# An antibody Fv against a barstar domain protein

This site asks a binder to cover aromatic rings and exposed backbone right beside a cluster of carboxylates, which are costly to strip of water. It belongs to a barstar (barnase inhibitor) domain-containing protein from Actinomycetes. All structures here, and all verdicts on whether a mutation helps, harms or spares binding, come from computation rather than measurement.

Target: MSYDLAVWEGQRPTDNRSAGRVFEDLYDRFLDDDDAVHPPTERISAFVGALLNRWRDATEDVEEASPWAAGPLICGAGGPLVYLPLRWDRAEEASAYVADLADSMGLVCFDVQENGLRP

Starting Fv: VH: EVQLVQSGAEVKKPGASVKVSCKASGYNFWLSDHHWVRQAPGQGLEWIGGIKLISNETYYRRKFQGRVTMTADTSTSTVYMELSSLRSEDTAVYYCARDRYKFVRFPFYLAYWGQGTLVTVSS VL: DVQVTQSPSSLSASVGDRVTITCRSSQSLNDKKGKSYLSWYLHKPGKAPQLLIYDASTNASGVPDRFSGSGSGTDFTLTISSLQPEDFATYYCLQDGIGQDTFGQGTKVEIK

Computed backbone of the complex, before any changes:
């Protein structure tokens, strides 16, 4: 079981319902596109890089010190969106860090488990 | 375009093991769930199990528990199914199939399938 | 474990016929919002299975309108309104709403 966040580049939605619709649209267009694979934008790539500076990627985390449920993290990114699975037992700390970093970089953070924006 | 390309046919003796590969392209491999389904001659489709890459979890049908192992290699976008202690009734065509990563708001279905791998178990 | 049972096991039909296949689940496949996690597949020897219907009633991309799905809860139906030559195949339902995925035993549609 993973605790999932989505982070994207764009205008912050006005409420949680509209945020959920934006998330589904971005996911369908950029992460689940049957016709193409979409490389992440430079900003999303930089965001992933910043997360990996804090905690080692799951593929390099032999001692399970990182909160990432799967990796490489960049594989969850496409266009303006990255999907981030967190280990359940680390989710409280890691989700707060991800949300704060996203905000500091002008990105939208959406909590897929609670179906709402963070913060 | 979505593609799932499986390894070639295998002939095995009873008691041996087989490992079938399924190489994926054209979709986000990491965010997809993958399933294995077989059809023995004259029989219907039988779900064997699946692997959820995003949470690194495997789920096996109870009948196969203890004989099947599913793994993945994200760097090559390949999923594997290994079936051990083979019996003649394990003779079948084995398919891999892609499912979207399941979360509450998304439908669950097997839209994309590999071409199938014939595994023959005979003395 | 959830069991799904198809009826009939086989049928003979002619091009142009209306064909109805049923799938019954031992437990309800509905979520709290009423969505039913049942899909239908077509399978021909030597080819991979093909998705026809998902969520009980939604046609997959590229699937002709002559195929339709209906039902909810425990009872589901696949209907082919006017059978075509390429429709002679075996049809399977699949539940994916409870624990382990389970296929029905299949319904073979043969030319009369």
């Amino acid at each position: 079981m993973s605790y999932d966040l989505a982070v994207w580049e764009g205008q912050r939605p006005t409420d949680n319902r509209s945020a959920g619709r934006v998330f589904e649209d971005l996911y369908d267009r950029f992460l689940d596109d049957d016709d193409a694979v979409h490389p992440p934008t430079e900003r999303i790539s930089a965001f992933v890089g910043a997360l990996l500076n804090r905690w080692r990627d799951a593929t390099e985390d032999v001692e399970e010190a990182s909160p990432w449920a799967a990796g490489p993290l960049i594989c969850g990114a496409g266009g303006p969106l990255v999907y981030l699975p967190l280990r359940w037992d680390r989710a409280e700390e890691a989700s707060a860090y991800v949300a704060d970093l996203a905000d500091s970089m002008g990105l939208v953070c959406f909590d897929v488990q609670e179906n709402g924006l963070r913060p | 375009e979505v593609q799932l390309v499986q390894s070639g046919a295998e002939v095995k003796k009873p008691g041996a093991s087989v490992k079938v590969s399924c190489k994926a392209s054209g979709y986000n491999f990491w965010l997809s769930d993958h399933h294995w389904v077989r059809q023995a001659p004259g029989q219907g489709l039988e779900w064997i199990g699946g692997i959820k890459l995003i949470s690194n979890e495997t789920y096996y049908r109870r009948k196969f528990q203890g004989r099947v192992t599913m793994t993945a290699d994200t760097s090559t976008s390949t999923v594997y199914m290994e079936l051990s202690s083979l019996r003649s009734e394990d003779t079948a065509v084995y398919y891999c199939a892609r499912d979207r990563y399941k979360f509450v708001r998304f439908p669950f279905y097997l839209a994309y399938w590999g071409q199938g791998t014939l595994v023959t178990v005979s003395s | 474990d959830v069991q799904v049972t198809q009826s009939p096991s086989s049928l003979s039909a002619s091009v142009g016929d209306r064909v109805t296949i049923t799938c019954r689940s031992s437990q309800s496949l509905n979520d709290k919002k009423g969505k039913s996690y049942l899909s239908w597949y077509l399978h021909k020897p030597g080819k991979a299975p093909q998705l026809l219907i998902y969520d009980a009633s939604t046609n997959a991309s590229g699937v002709p309108d002559r195929f339709s799905g209906s039902g909810s809860g425990t009872d589901f139906t696949l209907t082919i309104s006017s059978l075509q030559p390429e429709d002679f195949a075996t049809y399977y339902c699949l539940q994916d709403g409870i624990g382990q995925d389970t296929f029905g035993q299949g319904t073979k549609v043969e030319i009369k």

Numbering runs sequentially along each chain, not by an antibody scheme. The heavy chain makes the starting interface. CDR-H1 lies against the target between Ala70 and Gly76, CDR-H2 reaches target Tyr83 and Pro85, and CDR-H3 spans target Phe23 and Tyr27 and an acidic edge of Asp28, Asp32 and Asp34. Each variant is built on and compared with the reference, the best design so far.

## The acidic edge and the flanking loops

The first variant changes heavy Leu53 to Asp, Phe106 to Trp and Tyr112 to Asn, and is expected to be a weaker binder. In the reference, heavy Leu53 grazes target Ala70, heavy Phe106 rests on target Glu24 and Tyr27, and heavy Tyr112 hydrogen-bonds to target Asp34. The variant cannot be placed reliably, so the cause is unresolved. The starting design remains the reference.

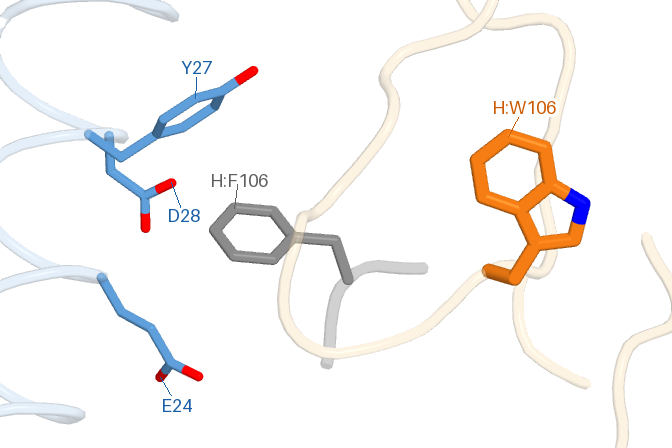
Heavy Phe106 to Trp, overlaid on the reference pose near target Glu24, Tyr27 and Asp28, with the old side chain gray, the new one orange and target residues blue. Each close-up shows one of several predicted models, with close polar atoms joined by dashes; the text follows the consensus of the predictions, so the two can differ.

Mutating heavy Arg100 to Lys and Tyr112 to Phe is predicted to stabilize the complex, and both mutations carry forward. The arginine forms salt bridges with target Asp28 and Asp32, whereas the lysine pairs with Asp32 and Asp34. Heavy Phe112 still lies against target Asp34, without the hydrogen bond. Perhaps the lysine serves that carboxylate better than the hydroxyl does, but hydrogen bonds also rearrange around target Gly71 and Pro72, and neither mutation is tested alone.

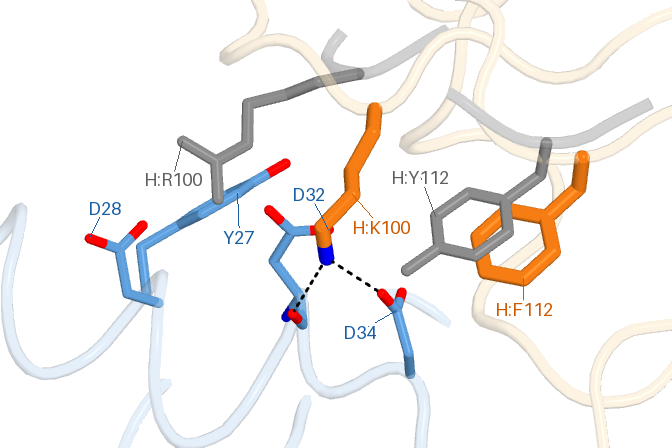
Heavy Arg100 to Lys and Tyr112 to Phe, with target Asp28, Asp32 and Asp34.

Heavy Leu31 to Trp with Arg98 to Tyr is expected to reduce affinity sharply, and is dropped. Heavy Leu31 ordinarily touches the target's own Leu31 and Tyr83, while heavy Arg98 pairs with target Asp32 and Asp34. No dependable pose emerges, though crowding by the indole and loss of the positive charge are both plausible causes.

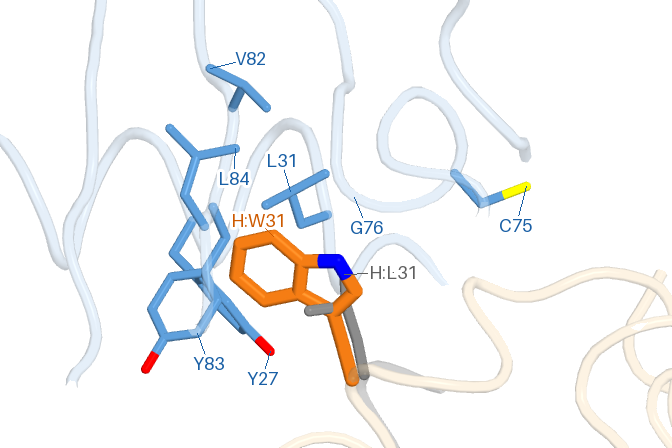
Heavy Leu31 to Trp, overlaid on the reference pose among target Tyr27, Leu31 and Tyr83.

## The glycine-rich stretch and the aromatic patch

With heavy Trp30 to Phe and Phe106 to Arg, the Fv is expected to be a stronger binder, and it becomes the reference. The smaller ring at heavy 30 still covers target Ala70, Gly71, Cys75 and Gly76, though here it misses Pro85. Heavy 106 has no persistent contact before or after. Elsewhere, heavy Lys102 gains a salt bridge to target Asp32, and heavy Glu57 a hydrogen bond to the backbone of target Met1. The Fv may seat better, or the added charge may suit an acidic target.

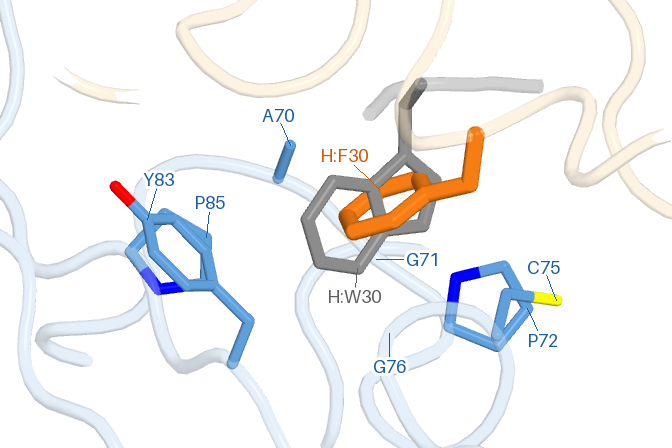
Heavy Trp30 to Phe, with target Ala70, Gly71, Cys75, Gly76 and Pro85.

Changing heavy Phe103 to Tyr, heavy Phe112 to Thr and light Ser36 to Asn is expected to enhance affinity, and all three are kept. Heavy Tyr103 retains the ring's contacts with target Phe23, Glu24, Tyr27 and Tyr83 but loses Val112. Heavy 112 gives up a marginal touch on target Asp34, and light 36 has no steady contact in either form. These contacts do not explain the gain.

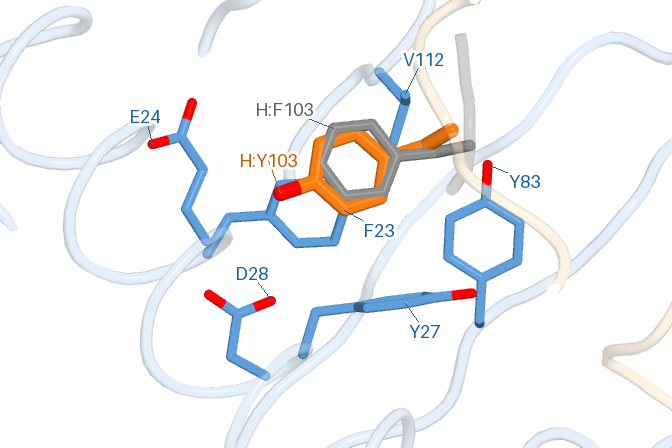
Heavy Phe103 to Tyr, with target Phe23, Glu24, Tyr27, Tyr83 and Val112.

Heavy Leu31 to Arg together with Tyr103 to His is predicted to destabilize the complex severely, so the reference stands. Without a trustworthy pose, the reason is inference: a charge replaces the nonpolar contact with target Leu31, and a smaller, more polar ring replaces the one against target Phe23, Tyr27 and Tyr83.

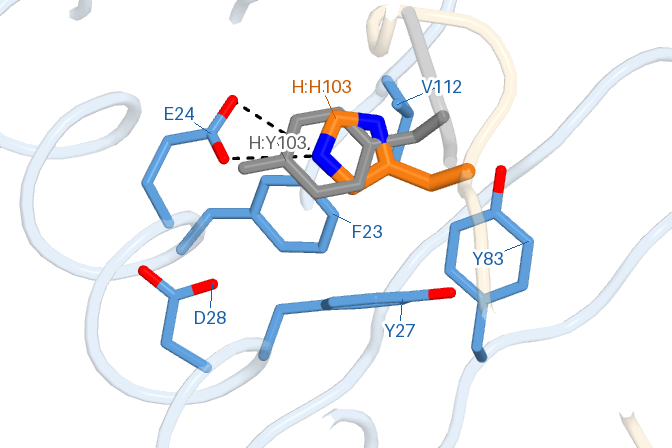
Heavy Tyr103 to His, with target Phe23, Tyr27 and Tyr83.

## Around target Tyr83 and Pro85

The pairing of heavy Leu31 to Phe and Ile54 to Val leaves predicted affinity about the same, and is not adopted. The phenylalanine reaches beyond target Leu31 to Tyr27, Gly76 and Tyr83, and the valine keeps the isoleucine's contacts with target Tyr83 and Pro85. Heavy Asn28 and Asn56 gain hydrogen bonds to target backbone, while heavy Phe30 loses target Gly71. A busier interface need not be a better one.

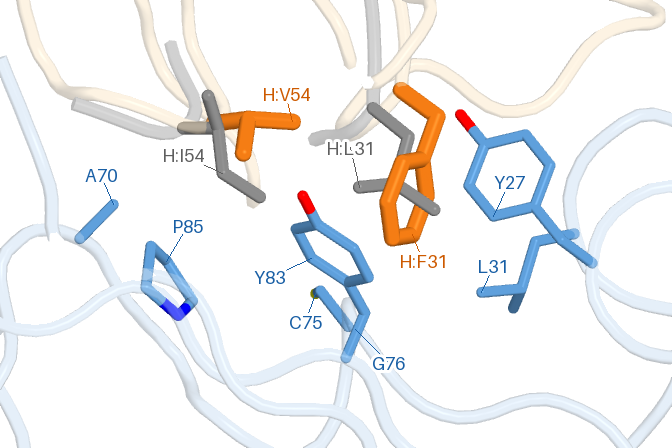
Heavy Leu31 to Phe and Ile54 to Val, with target Tyr27, Leu31, Tyr83 and Pro85.

A variant carrying heavy Asn28 to Met, Ile54 to Val and Asn56 to Ile is expected to be a much weaker binder, and is discarded. Its placement is uncertain. Since the valine is tolerated in the preceding variant, suspicion falls on the others. Methionine cannot reproduce the asparagine's hydrogen bond to the backbone of target Cys75, and isoleucine removes a polar group near target Ala69 and Ala70.

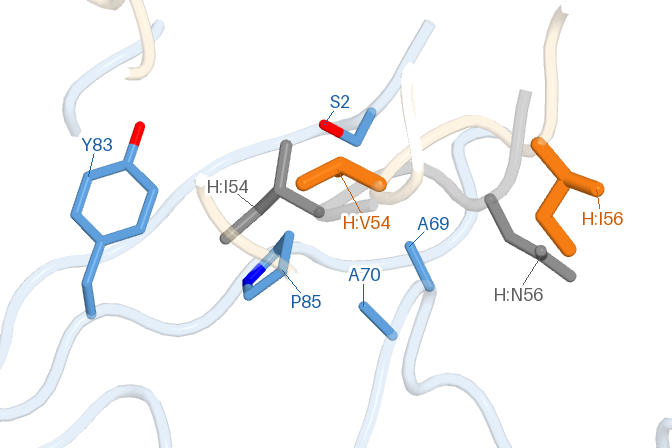
Heavy Ile54 to Val and Asn56 to Ile, with target Ala69, Ala70, Tyr83 and Pro85.

Taking heavy Ser55 to Ala, Lys100 to Asn and Tyr101 to Lys is expected to reduce affinity greatly, and none is kept. No reliable pose results. The serine only skims the target, so the likelier costs are heavy Lys100's salt bridges to target Asp32 and Asp34 and heavy Tyr101's ring against target Tyr83.

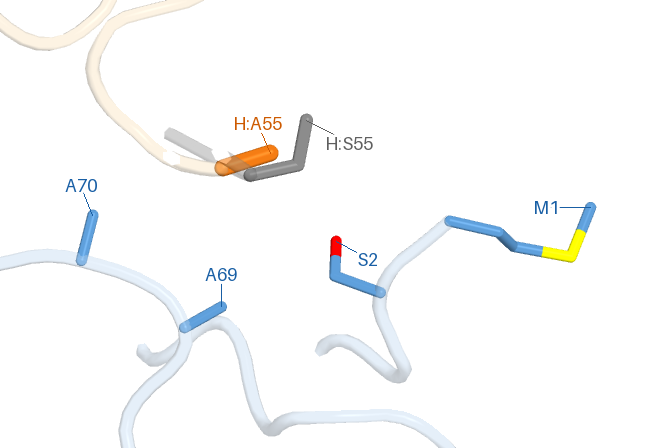
Heavy Ser55 to Ala, with target Met1, Ser2, Ala69 and Ala70.

Heavy Ile54 to Val, heavy Tyr101 to Phe and light Ile98 to Glu are together predicted to stabilize the complex, giving a new reference. The valine keeps target Pro85 but releases Tyr83. The phenylalanine loses the hydrogen bond to target Asp4, yet its ring stays on target Tyr83 and its backbone still bonds to target Tyr27. Light 98 makes no lasting contact either way. The hydroxyl appears dispensable, but the source of the gain is unclear.

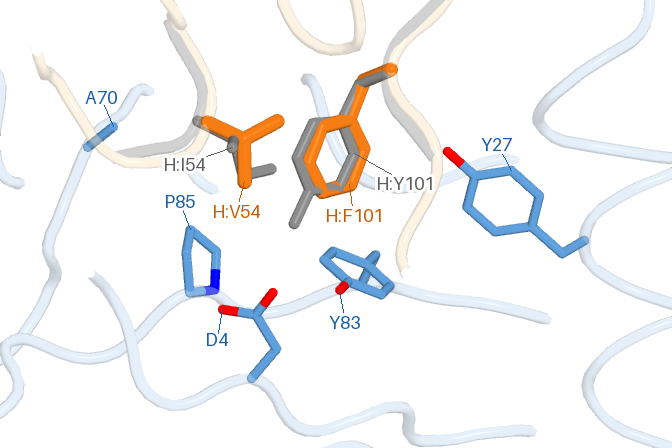
Heavy Ile54 to Val and Tyr101 to Phe, with target Asp4, Tyr27, Tyr83 and Pro85.

## From the rim at target Asp34 to the central loops

Mutating heavy Thr112 to Tyr and light Asp96 to Tyr is predicted to destabilize the complex, leaving the reference unchanged. Heavy Tyr112 recovers its hydrogen bond to target Asp34, but heavy Lys100 loses one to the backbone of target Asp32. Light 96 has no steady target contact in either form, so any effect there is probably indirect.

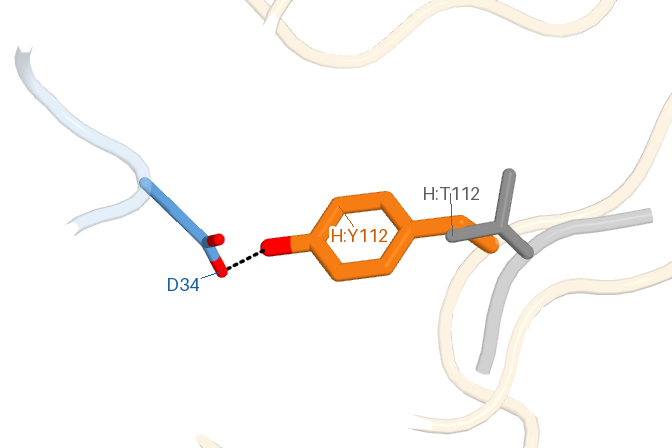
Heavy Thr112 to Tyr, with target Asp34.

Heavy Asn28 to Val plus Val54 to Leu is expected to give a far weaker binder, and is set aside. Heavy Val28 touches target Cys75 but no longer hydrogen-bonds to its backbone, while heavy Leu54 still meets target Pro85. Heavy Glu57 also loses its bond to target Met1. The missing hydrogen bonds may be responsible, although the larger leucine could contribute.

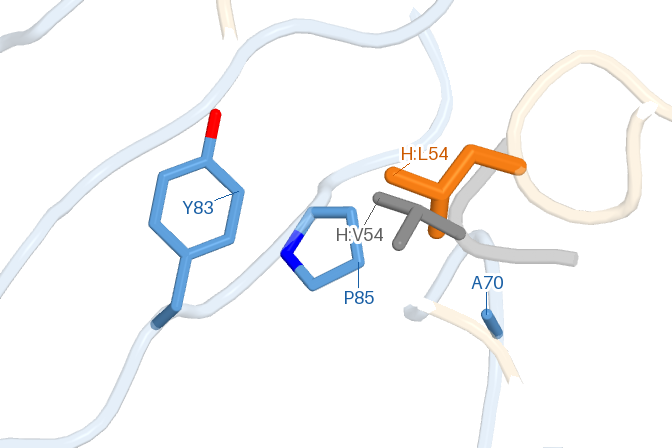
Heavy Val54 to Leu, with target Ala70, Tyr83 and Pro85.

Combining heavy Asn28 to Lys, Leu31 to Ile and Asp33 to Ser is expected to reduce affinity steeply, and the reference holds. The variant has no credible pose. It removes the amide that bonds to target Cys75, reshapes the side chain facing target Leu31, and replaces an aspartate that lacks a steady target contact but might support the loop.

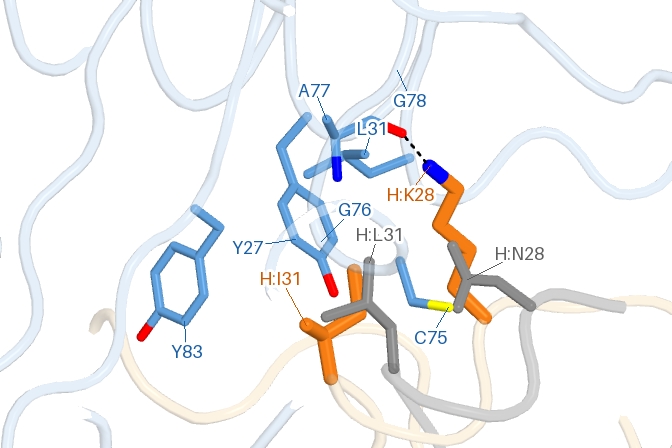
Heavy Asn28 to Lys and Leu31 to Ile, with target Leu31, Cys75, Gly76 and Tyr83.

With heavy Leu53 to Ile and Tyr103 to Lys, the complex is predicted to be strongly destabilized, and neither is retained. Heavy 53 only brushes target Ala70 in both forms. The lysine reaches target Phe23 and Val112 but abandons Tyr27 and Tyr83, suggesting that a flexible, charged chain is a poor substitute for a ring here.

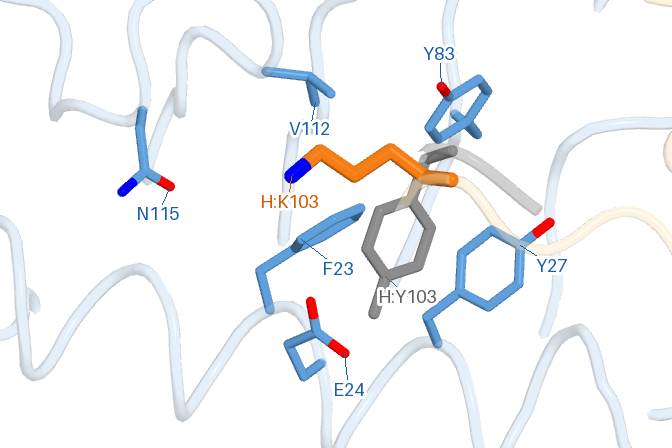
Heavy Tyr103 to Lys, with target Phe23, Tyr27, Tyr83 and Val112.

Changing heavy Phe30 to Pro, Leu31 to Val and Phe101 to Trp is expected to yield a much weaker binder, which is not kept. The pose is again uncertain. Proline would remove the ring covering the target's glycine-rich stretch, valine may fall short of target Leu31, and tryptophan may crowd target Tyr83.

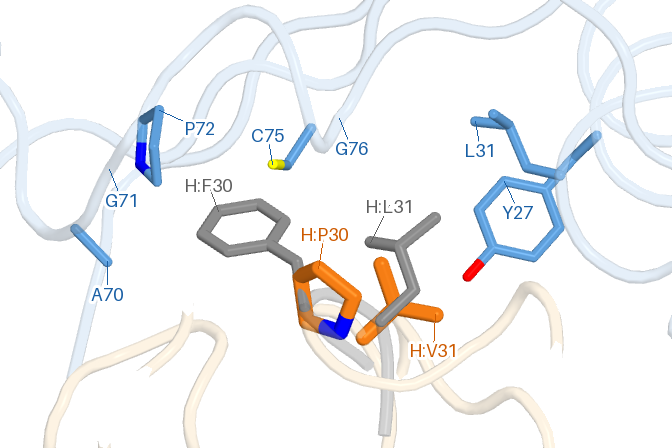
Heavy Phe30 to Pro and Leu31 to Val, overlaid on the reference pose near target Leu31, Ala70, Gly71, Cys75 and Gly76.

## The interface as a whole

The best design is the reference formed by heavy Ile54 to Val, heavy Tyr101 to Phe and light Ile98 to Glu. It inherits heavy Phe30, Lys100, Tyr103, Arg106 and Thr112 and light Asn36. Its interface is modelled with confidence, and it is expected to be a far stronger binder than the start.

Final Fv: VH: EVQLVQSGAEVKKPGASVKVSCKASGYNFFLSDHHWVRQAPGQGLEWIGGIKLVSNETYYRRKFQGRVTMTADTSTSTVYMELSSLRSEDTAVYYCARDKFKYVRRPFYLATWGQGTLVTVSS VL: DVQVTQSPSSLSASVGDRVTITCRSSQSLNDKKGKNYLSWYLHKPGKAPQLLIYDASTNASGVPDRFSGSGSGTDFTLTISSLQPEDFATYYCLQDGEGQDTFGQGTKVEIK

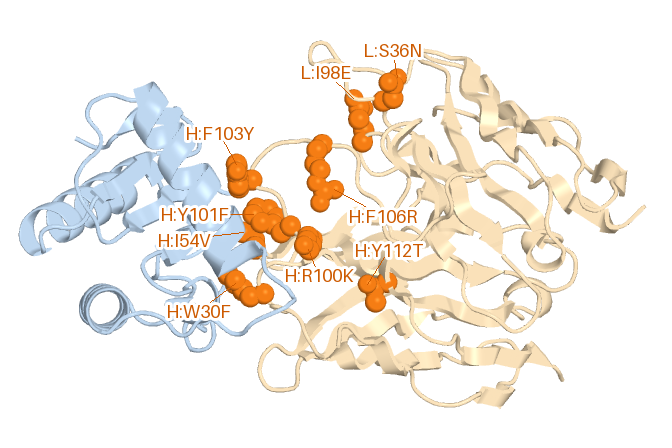
The final complex, with the target pale blue, the binder pale orange and side chains that differ from the start as orange spheres.

The predictions favor aromatic rings at three heavy positions: Phe30 over the target's glycine-rich stretch, Phe101 on target Tyr83, and Tyr103 among target Phe23, Tyr27 and Tyr83. Beside these, they favor nonpolar side chains, with Leu or perhaps Phe at heavy 31 and Val or Ile at heavy 54. The preferred polar anchors are heavy Asn28 and Glu57, bonded to the backbone of target Cys75 and Met1, and the positive charges of heavy Arg98, Lys100 and Lys102, facing target Asp32 and Asp34.

They disfavor variants that replace heavy Asn28, neutralize heavy 98 or 100, remove the ring at heavy 30, or put a positive charge at heavy 31, 101 or 103. Because mutations always come in groups, each of these preferences is an inference. Together they point to rings on the nonpolar surface, cations at the acidic edge and hydrogen bonds to the exposed backbone.